Q: The target is the alkyl hydroperoxide reductase F subunit domain protein from Gammaproteobacteria: MLDQNIKTQLKAYLERLESPIELVAALDESDKAAQIKELVTEIAELSDKVTARFDGNNTRRPSFGVAKAGEQPRVFFAGLPMGHEFTSLILALLQVSGYAPKVSDEVLKPD

The starting binder is an antibody Fv: VH: QVQLQESGPGLVKPSETLSLTCTVSGFSHYLDIVHWVRQAPGKGLEWLGVIFYEGYKFYNTPFTSRLTISVDTSKNQFSLKLSSVTAADTAVYYCAREDAGAIDHWGQGTLVTVSS VL: EIVLTQSPDFQSVTPKEKVTITCRASQSVRKYLHWYQQKPDQSPKLLIKHASESASGIPSRFSGSGSGTDFTLTINSLEAEDAATYYCQQSKSFLSTFGQGTKLEIK

Co-folded model of the target and the binder:
Amino acid sequence: MLDQNIKTQLKAYLERLESPIELVAALDESDKAAQIKELVTEIAELSDKVTARFDGNNTRRPSFGVAKAGEQPRVFFAGLPMGHEFTSLILALLQVSGYAPKVSDEVLKPD
Amino acid sequence: QVQLQESGPGLVKPSETLSLTCTVSGFSHYLDIVHWVRQAPGKGLEWLGVIFYEGYKFYNTPFTSRLTISVDTSKNQFSLKLSSVTAADTAVYYCAREDAGAIDHWGQGTLVTVSS
Amino acid sequence: EIVLTQSPDFQSVTPKEKVTITCRASQSVRKYLHWYQQKPDQSPKLLIKHASESASGIPSRFSGSGSGTDFTLTINSLEAEDAATYYCQQSKSFLSTFGQGTKLEIK
């Protein structure tokens, strides 16, 4: 799903994670769910501070949440955050991890 | 073909606001971000801040009270304002594009002199 | 703040020599350390990205190595056109920083 150029950039951004985070997917059998599973898995492969789980209990399916490791998800995405929304995903990961430099409130877009 | 070009007044009076525009073209990736860097005559490079195309930004700590970086996506323009300038703010100002952490394209730079 | 300290500040070198410039970070930047060349009255130019990866169009005599806190830029057979100031820069943080620079002169 992610091309190599995007993976390289994402690796660089994920170096700024302050603490481990989890991507917690709630999936159904749709094609969108398969794409979300692929995306979440690819992101988790790019950083040892990111893990993926597929036992999400969000009533919106398919979706995934972002959580500090061991905590409940605080930010959710119900679509595939590609294009200009991909920056919003990256900054949400950082903010959930505790990254201190100020980020706009728009970075954390619940769906 | 990424290109960046700084523009603005070359002379600014002490205590006034320095205002620069960076016009960009050829950005092909939505994760590309713009840095502002300056260089006082005979000195090294000084990082000022970074802004995402969507408007998210980070400032170098000493400048947080005086520096504003912004973007107008409809014009492909990034802007820098530095208030309350002194002679210490005399420098060549660069805007530059980052790709995956590396600043791979630099503007030509514009000299701003702060003088009475 | 991540401080980058370069060494030496200045070096006068003979063409064809091997030149080594170091950059030490105050904390780990992993591989997110980049090298720039700046000639007088010119904009900086990216030489090496991610510690060891050549930028596009850079002569093979330039190489980079290191990770974590200790980094090296090497020019294997110095040419006269390599007279310039060299900077390291870290992008481990969005609050980026530059080293103080290393000026090379050719004798």

Where do they meet?

A: The site spans helical target residues from Asn5 to Arg16 and from Phe86 to Gln95, plus loops around His84 and Tyr99. Numbering is sequential along each chain, not by an antibody scheme. The structures are models, so every effect on binding is a prediction, not a measurement. Each mutant is compared with its parent, the best design so far.

Q: What does light-chain Ser93 to Glu do?

A: This CDR-L3 serine only grazes target Arg16 and Tyr99. Predicted binding is essentially unchanged, and the parent stays. Glutamate just brushes target Tyr99 and Lys102, probably too lightly to matter in this pose.

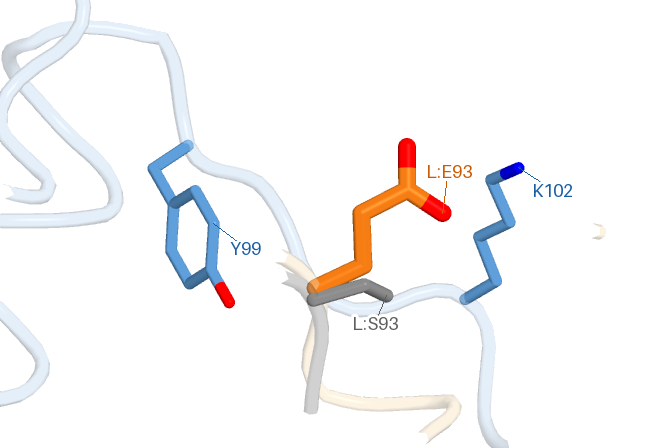
Light-chain Ser93 to Glu near target Tyr99 and Lys102, with the old side chain gray, the new one orange and target residues blue. The close-ups each come from a single predicted structure, whose polar contacts are dashed; the text goes by what most predictions agree on, which may be fewer bonds.

Q: And light-chain Ser91 to Ala?

A: Ser91, also in CDR-L3, makes a backbone hydrogen bond to target Arg16. Predicted binding stays about the same, so serine remains. The pose shifts but the bond survives, as might be expected of one that needs no hydroxyl.

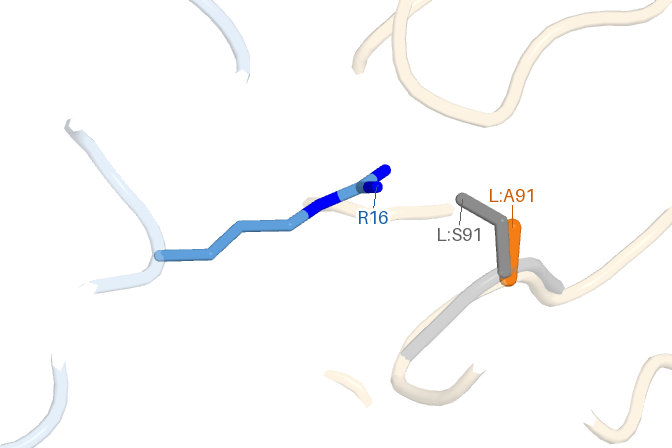
Light-chain Ser91 to Ala beside target Arg16.

Q: What about heavy-chain Asp99 to Asn with light-chain Tyr32 to Pro?

A: The CDR-H3 aspartate hardly reaches target Gln9, while the CDR-L1 tyrosine rests on target Ala12 and Glu15. Predicted binding is greatly improved, and this mutant becomes the parent. Asparagine packs against target Gln9 and hydrogen-bonds to it, and proline still meets target Glu15. In the shifted pose, heavy-chain Phe52 reaches target Leu94 and heavy-chain Tyr56 bonds to the backbone of target Ala100. The neutral amide may suit glutamine better, or the smaller proline may let the antibody resettle; neither mutation can be credited alone.

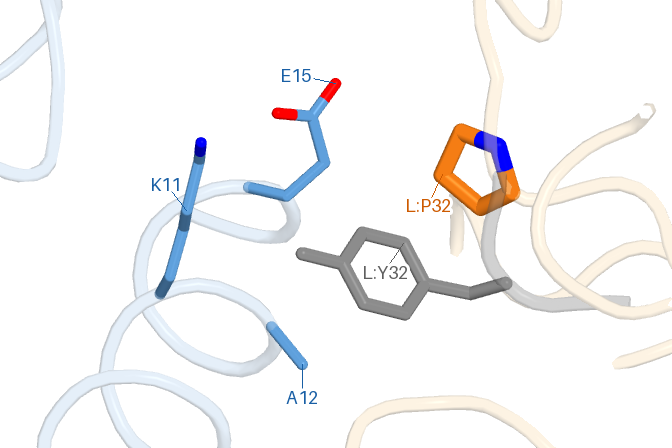
Light-chain Tyr32 to Pro with target Lys11, Ala12 and Glu15.

Q: How does heavy-chain Tyr30 to His fare with light-chain Ser93 to Glu?

A: The CDR-H1 tyrosine lies against target Phe86, and the serine grazes target Arg16. The pair reduces predicted binding. Histidine bonds to the backbone of target Gly83 and makes a backbone bond to target Thr87, while glutamate stays peripheral. Lost hydrophobic packing, including heavy-chain Phe52 against target Leu94, may outweigh the new bonds.

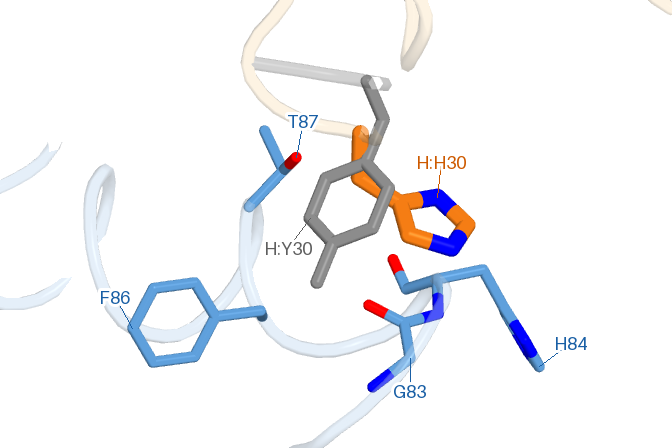
Heavy-chain Tyr30 to His among target Gly83, His84, Phe86 and Thr87.

Q: What happens with heavy-chain Glu54 to Asp?

A: This CDR-H2 glutamate contacts target Thr87 and Leu91. Predicted binding is practically unchanged, so glutamate is retained. The shorter aspartate keeps Thr87, loses Leu91 and adds a backbone hydrogen bond to target Lys102, plausibly an even trade.

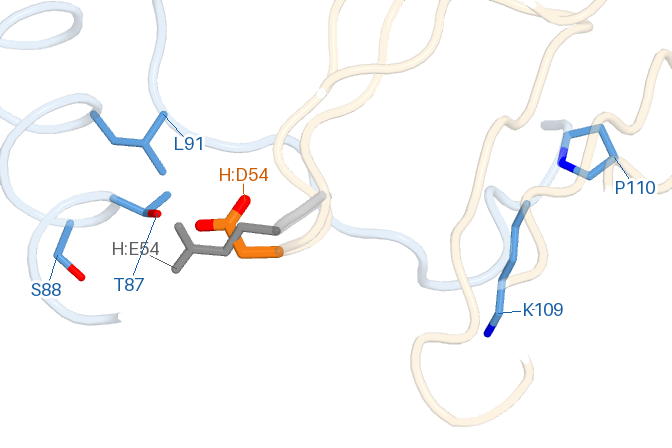
Heavy-chain Glu54 to Asp near target Thr87, Ser88 and Leu91.

Q: And heavy-chain Ala100 to Leu?

A: The alanine, in CDR-H3, sits against target Thr8 and Gln9. Predicted binding is reduced. Leucine touches the same residues, but heavy-chain Asn99 loses its hydrogen bond to Gln9. Despite some gains elsewhere, the bulk probably disturbs a close fit against the helix.

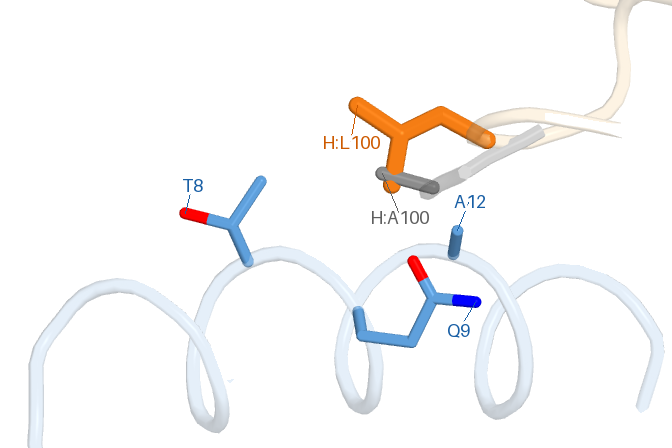
Heavy-chain Ala100 to Leu with target Thr8, Gln9 and Ala12.

Q: What about heavy-chain Asp32 to Arg?

A: This CDR-H1 aspartate makes only glancing contact with target Gln9 and Tyr13. Arginine reduces predicted binding. It finds no steady partner, the pose moves, and heavy-chain Leu31 loses contacts with target Gln9, Tyr13 and Phe86. The long, charged side chain seems to unsettle its neighbor.

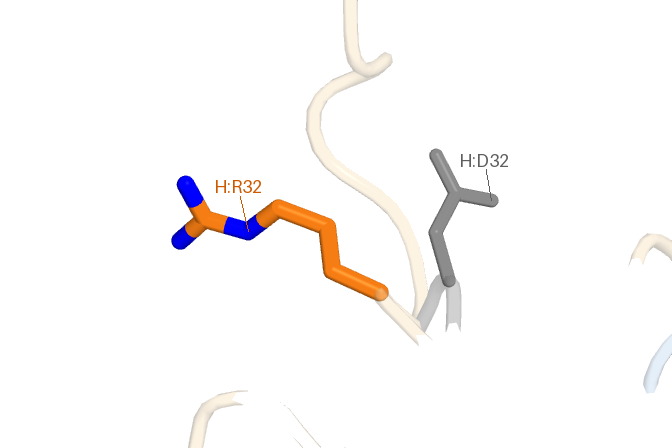
Heavy-chain Asp32 to Arg, with no target residue near enough to draw.

Q: What does light-chain Ser93 to Glu do alone on this parent?

A: Here the serine just skims target Arg16. This time predicted binding is reduced. Glutamate lies against target Tyr99 but also near target Glu18, and the bond from heavy-chain Asn99 to target Gln9 disappears. Like charges may repel in this pose, which would explain why the starting design tolerates the same mutation.

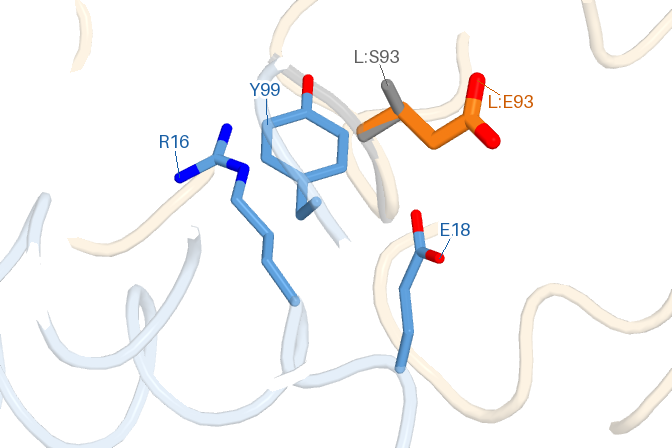
Light-chain Ser93 to Glu with target Arg16, Glu18 and Tyr99.

Q: And light-chain Pro32 to Phe with light-chain Ser93 to Gly?

A: Proline meets target Glu15, and serine grazes target Arg16. Predicted binding is sharply reduced. Phenylalanine contacts both residues, while glycine touches little. The pose shifts, taking heavy-chain Phe52 off target Tyr13 and Leu94. A large ring at light-chain position 32 may push the antibody out of place, though glycine's flexibility could contribute.

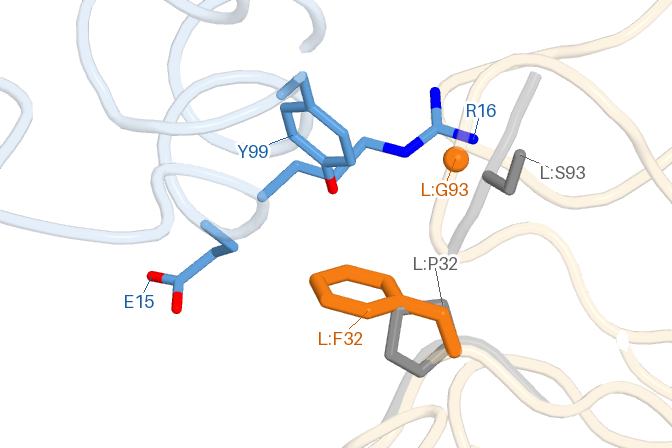
Light-chain Pro32 to Phe and Ser93 to Gly near target Glu15, Arg16 and Tyr99.

Q: How about heavy-chain Tyr56 to Val with heavy-chain Phe58 to Trp?

A: Both lie in CDR-H2. Tyrosine contacts target Leu91 and Lys102 and bonds to the backbone of target Ala100; phenylalanine rests on target Tyr99. Together the mutations reduce predicted binding. Valine keeps Leu91, tryptophan keeps Tyr99, and both reach target Pro101 in a shifted pose. Losing the tyrosine's hydrogen bond may be the cost, but the two effects cannot be separated.

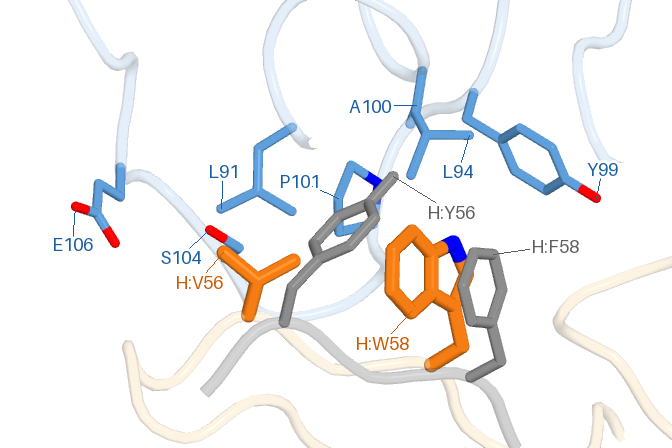
Heavy-chain Tyr56 to Val and Phe58 to Trp with target Leu91, Tyr99, Ala100 and Pro101.

Q: What about heavy-chain Asp32 to Tyr?

A: The aspartate, again, scarcely meets target Gln9 and Tyr13. Predicted binding is improved, making this mutant the parent. Tyrosine packs against Gln9 and hydrogen-bonds to target Asn5, although heavy-chain Tyr30 leaves target Phe86. A rigid ring with a polar tip seems to suit these uncharged amides better than either aspartate or arginine does.

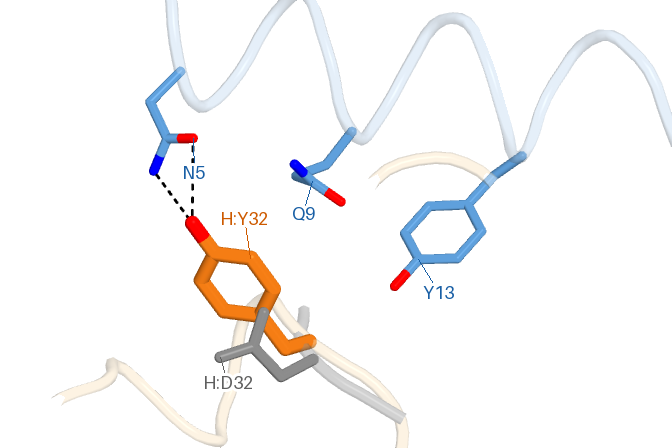
Heavy-chain Asp32 to Tyr with target Asn5, Gln9 and Tyr13.

Q: What follows from heavy-chain Gly101 to Met with light-chain Ser91 to Tyr?

A: Both original residues brush target Arg16, and the CDR-H3 glycine also grazes target Ala12. Predicted binding is greatly reduced. Methionine contacts target Tyr13, Arg16, Leu94 and Tyr99, and tyrosine makes a backbone bond to Tyr99. However, the pose shifts and heavy-chain Tyr30, Leu31 and Tyr32 lose hydrogen bonds, suggesting that the added bulk displaces CDR-H1.

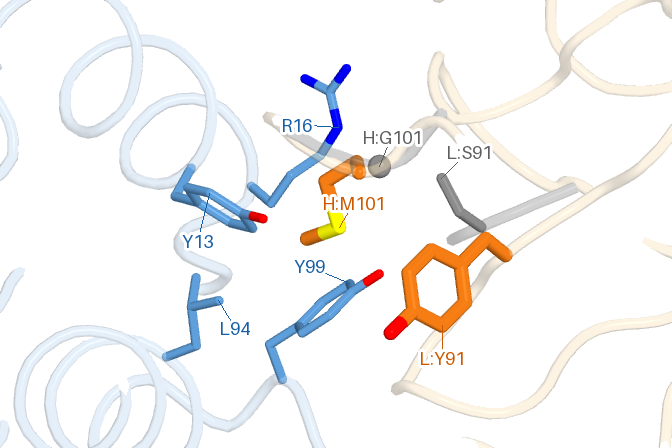
Heavy-chain Gly101 to Met and light-chain Ser91 to Tyr among target Tyr13, Arg16, Leu94 and Tyr99.

Q: And heavy-chain Phe52 to Met?

A: This CDR-H2 ring nestles among target Tyr13, Thr87, Leu91 and Leu94. With methionine, predicted binding is reduced. Of those contacts only Tyr13 and Leu91 remain, and heavy-chain Tyr32 loses its bond to target Asn5. A slender, flexible chain probably covers this largely hydrophobic patch less well than a ring.

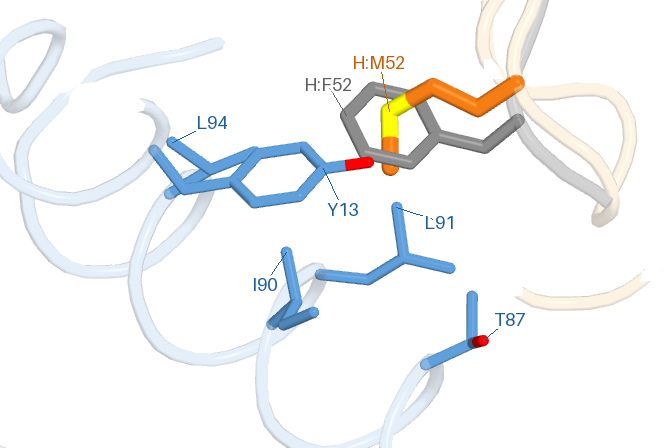
Heavy-chain Phe52 to Met with target Tyr13, Thr87, Leu91 and Leu94.

Q: What about heavy-chain Tyr30 to Asp with light-chain Lys92 to Tyr?

A: Tyr30 now lies against target Gly83 and His84, with a backbone bond to target Thr87; the CDR-L3 lysine hardly meets target Arg16. Predicted binding is strongly reduced. Aspartate keeps only Gly83, while the new tyrosine engages target Arg16, Glu18 and Tyr99. The pose moves, and heavy-chain Tyr32 loses target Asn5 and Gln9. The new contacts apparently cannot offset a loosened CDR-H1.

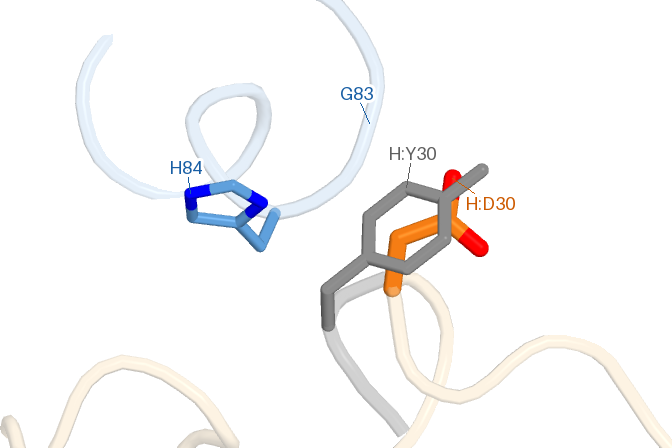
Heavy-chain Tyr30 to Asp beside target Gly83 and His84.

Q: How does heavy-chain Ile33 to Phe fare with light-chain Ser91 to Trp?

A: The CDR-H1 isoleucine touches target Tyr13, and the serine skims target Arg16. The result is a large reduction in predicted binding. Phenylalanine contacts target Tyr13, Thr87 and Ile90, and tryptophan contacts target Tyr13, Arg16 and Leu94. As the pose shifts, heavy-chain Leu31 leaves target Ile6 and Gln9. Either ring, or both, may crowd the space around Tyr13.

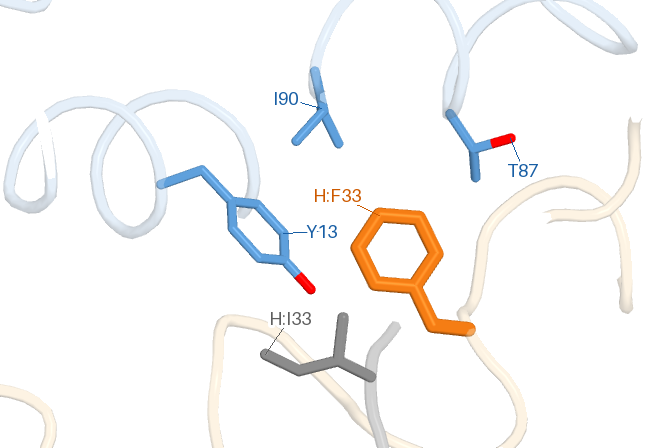
Heavy-chain Ile33 to Phe with target Tyr13, Thr87 and Ile90.

Q: And heavy-chain Tyr30 to Asp with heavy-chain Tyr32 to Gly?

A: The first tyrosine contacts target Gly83, His84 and Thr87, the second target Asn5 and Gln9. Replacing both reduces predicted binding. In the altered pose, aspartate makes a backbone bond to His84, which glycine merely brushes, and heavy-chain Leu31, Ile33 and Phe52 lose contacts with target Tyr13. The rings may help position their neighbors.

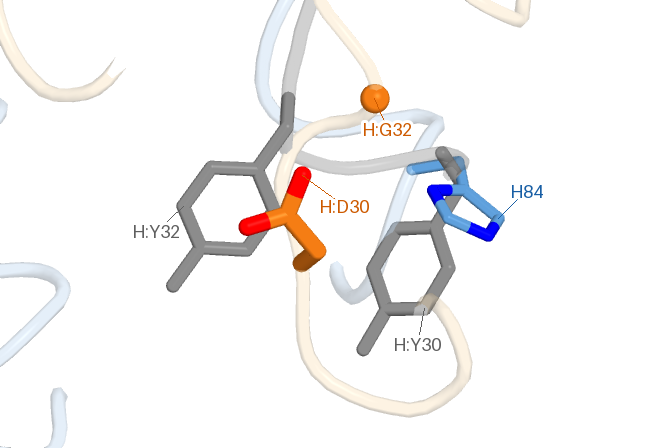
Heavy-chain Tyr30 to Asp and Tyr32 to Gly near target His84.

Q: What does light-chain Ser91 to Tyr do alone?

A: The serine has only its faint contact with target Arg16. Predicted binding is greatly reduced. Tyrosine packs against Arg16 and makes a backbone bond to it, but the pose shifts, and heavy-chain Tyr30 and Leu31 lose their backbone bonds to target Thr87 and Tyr13. Since alanine is tolerated in the starting design and every mutant with a ring here fares badly, size is the likely problem.

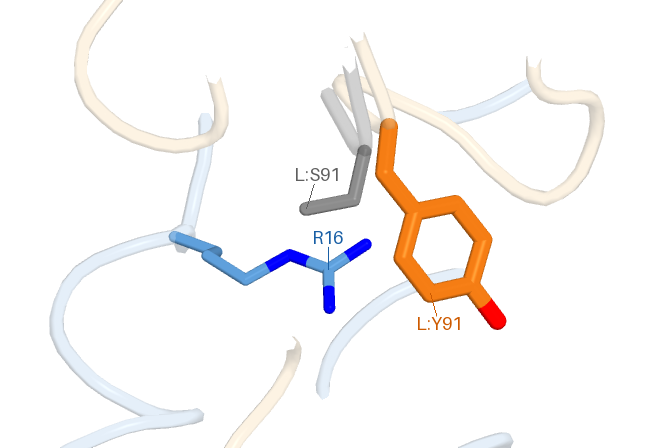
Light-chain Ser91 to Tyr beside target Arg16.

Q: What about heavy-chain Tyr30 to Asp with heavy-chain Ala100 to Gly?

A: The tyrosine meets target Gly83, His84 and Thr87; the alanine touches target Thr8 and makes a backbone bond to target Gln9. Predicted binding is sharply reduced. Both replacements only graze the target, the pose moves, and hydrogen bonds to target Asn5 and Tyr13 are lost. Trimming both loops probably removes support for the pose, though each mutation's share is unclear.

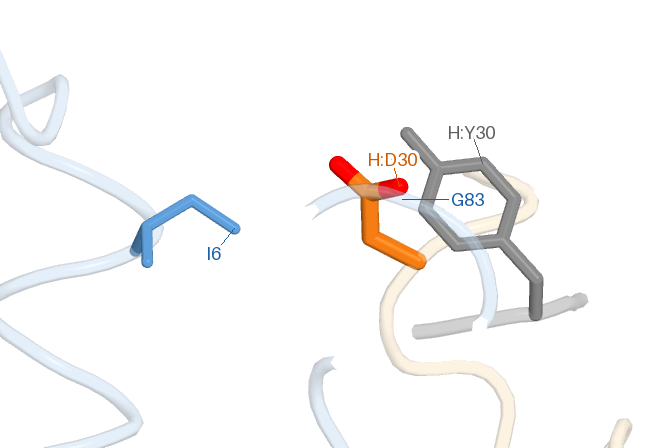
Heavy-chain Tyr30 to Asp with target Ile6 and Gly83.

Q: Which design ranks best overall?

A: The one carrying heavy-chain Asp32 to Tyr, heavy-chain Asp99 to Asn and light-chain Tyr32 to Pro. Its predicted binding is greatly improved over the start, and its interface is modeled with confidence. Its sequence is: VH: QVQLQESGPGLVKPSETLSLTCTVSGFSHYLYIVHWVRQAPGKGLEWLGVIFYEGYKFYNTPFTSRLTISVDTSKNQFSLKLSSVTAADTAVYYCARENAGAIDHWGQGTLVTVSS VL: EIVLTQSPDFQSVTPKEKVTITCRASQSVRKPLHWYQQKPDQSPKLLIKHASESASGIPSRFSGSGSGTDFTLTINSLEAEDAATYYCQQSKSFLSTFGQGTKLEIK

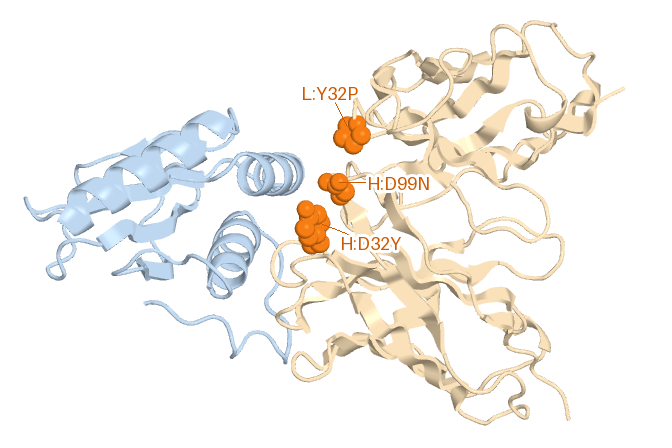
The final complex, with the target pale blue, the binder pale orange and side chains that differ from the start as orange spheres.

Q: So what does this target want from a binder?

A: The predictions favor an interface carried mostly by the heavy chain. Facing target Asn5 and Gln9, they favor neutral hydrogen-bonding side chains, heavy-chain Tyr32 and Asn99, beside a small heavy-chain Ala100. The evidence for Asn99 is shared with light-chain Pro32.

The patch around target Tyr13, Leu91, Leu94 and Tyr99 takes aromatic rings: heavy-chain Phe52, Tyr56 and Phe58, and light-chain Phe94. Heavy-chain Tyr30, Leu31 and Ile33 seat CDR-H1, and heavy-chain Glu98 forms a salt bridge with target Arg16. The roles of Leu31, Glu98 and Phe94 rest on modeled contacts alone.

The predictions disfavor bulk at light-chain 91 and heavy-chain 100, arginine at heavy-chain 32, methionine at heavy-chain 52, and glutamate at light-chain 93 near target Glu18. Replacing heavy-chain Tyr30 also fares poorly, though always alongside another mutation. Extra local contacts do not appear to pay when they move CDR-H1 out of its seat.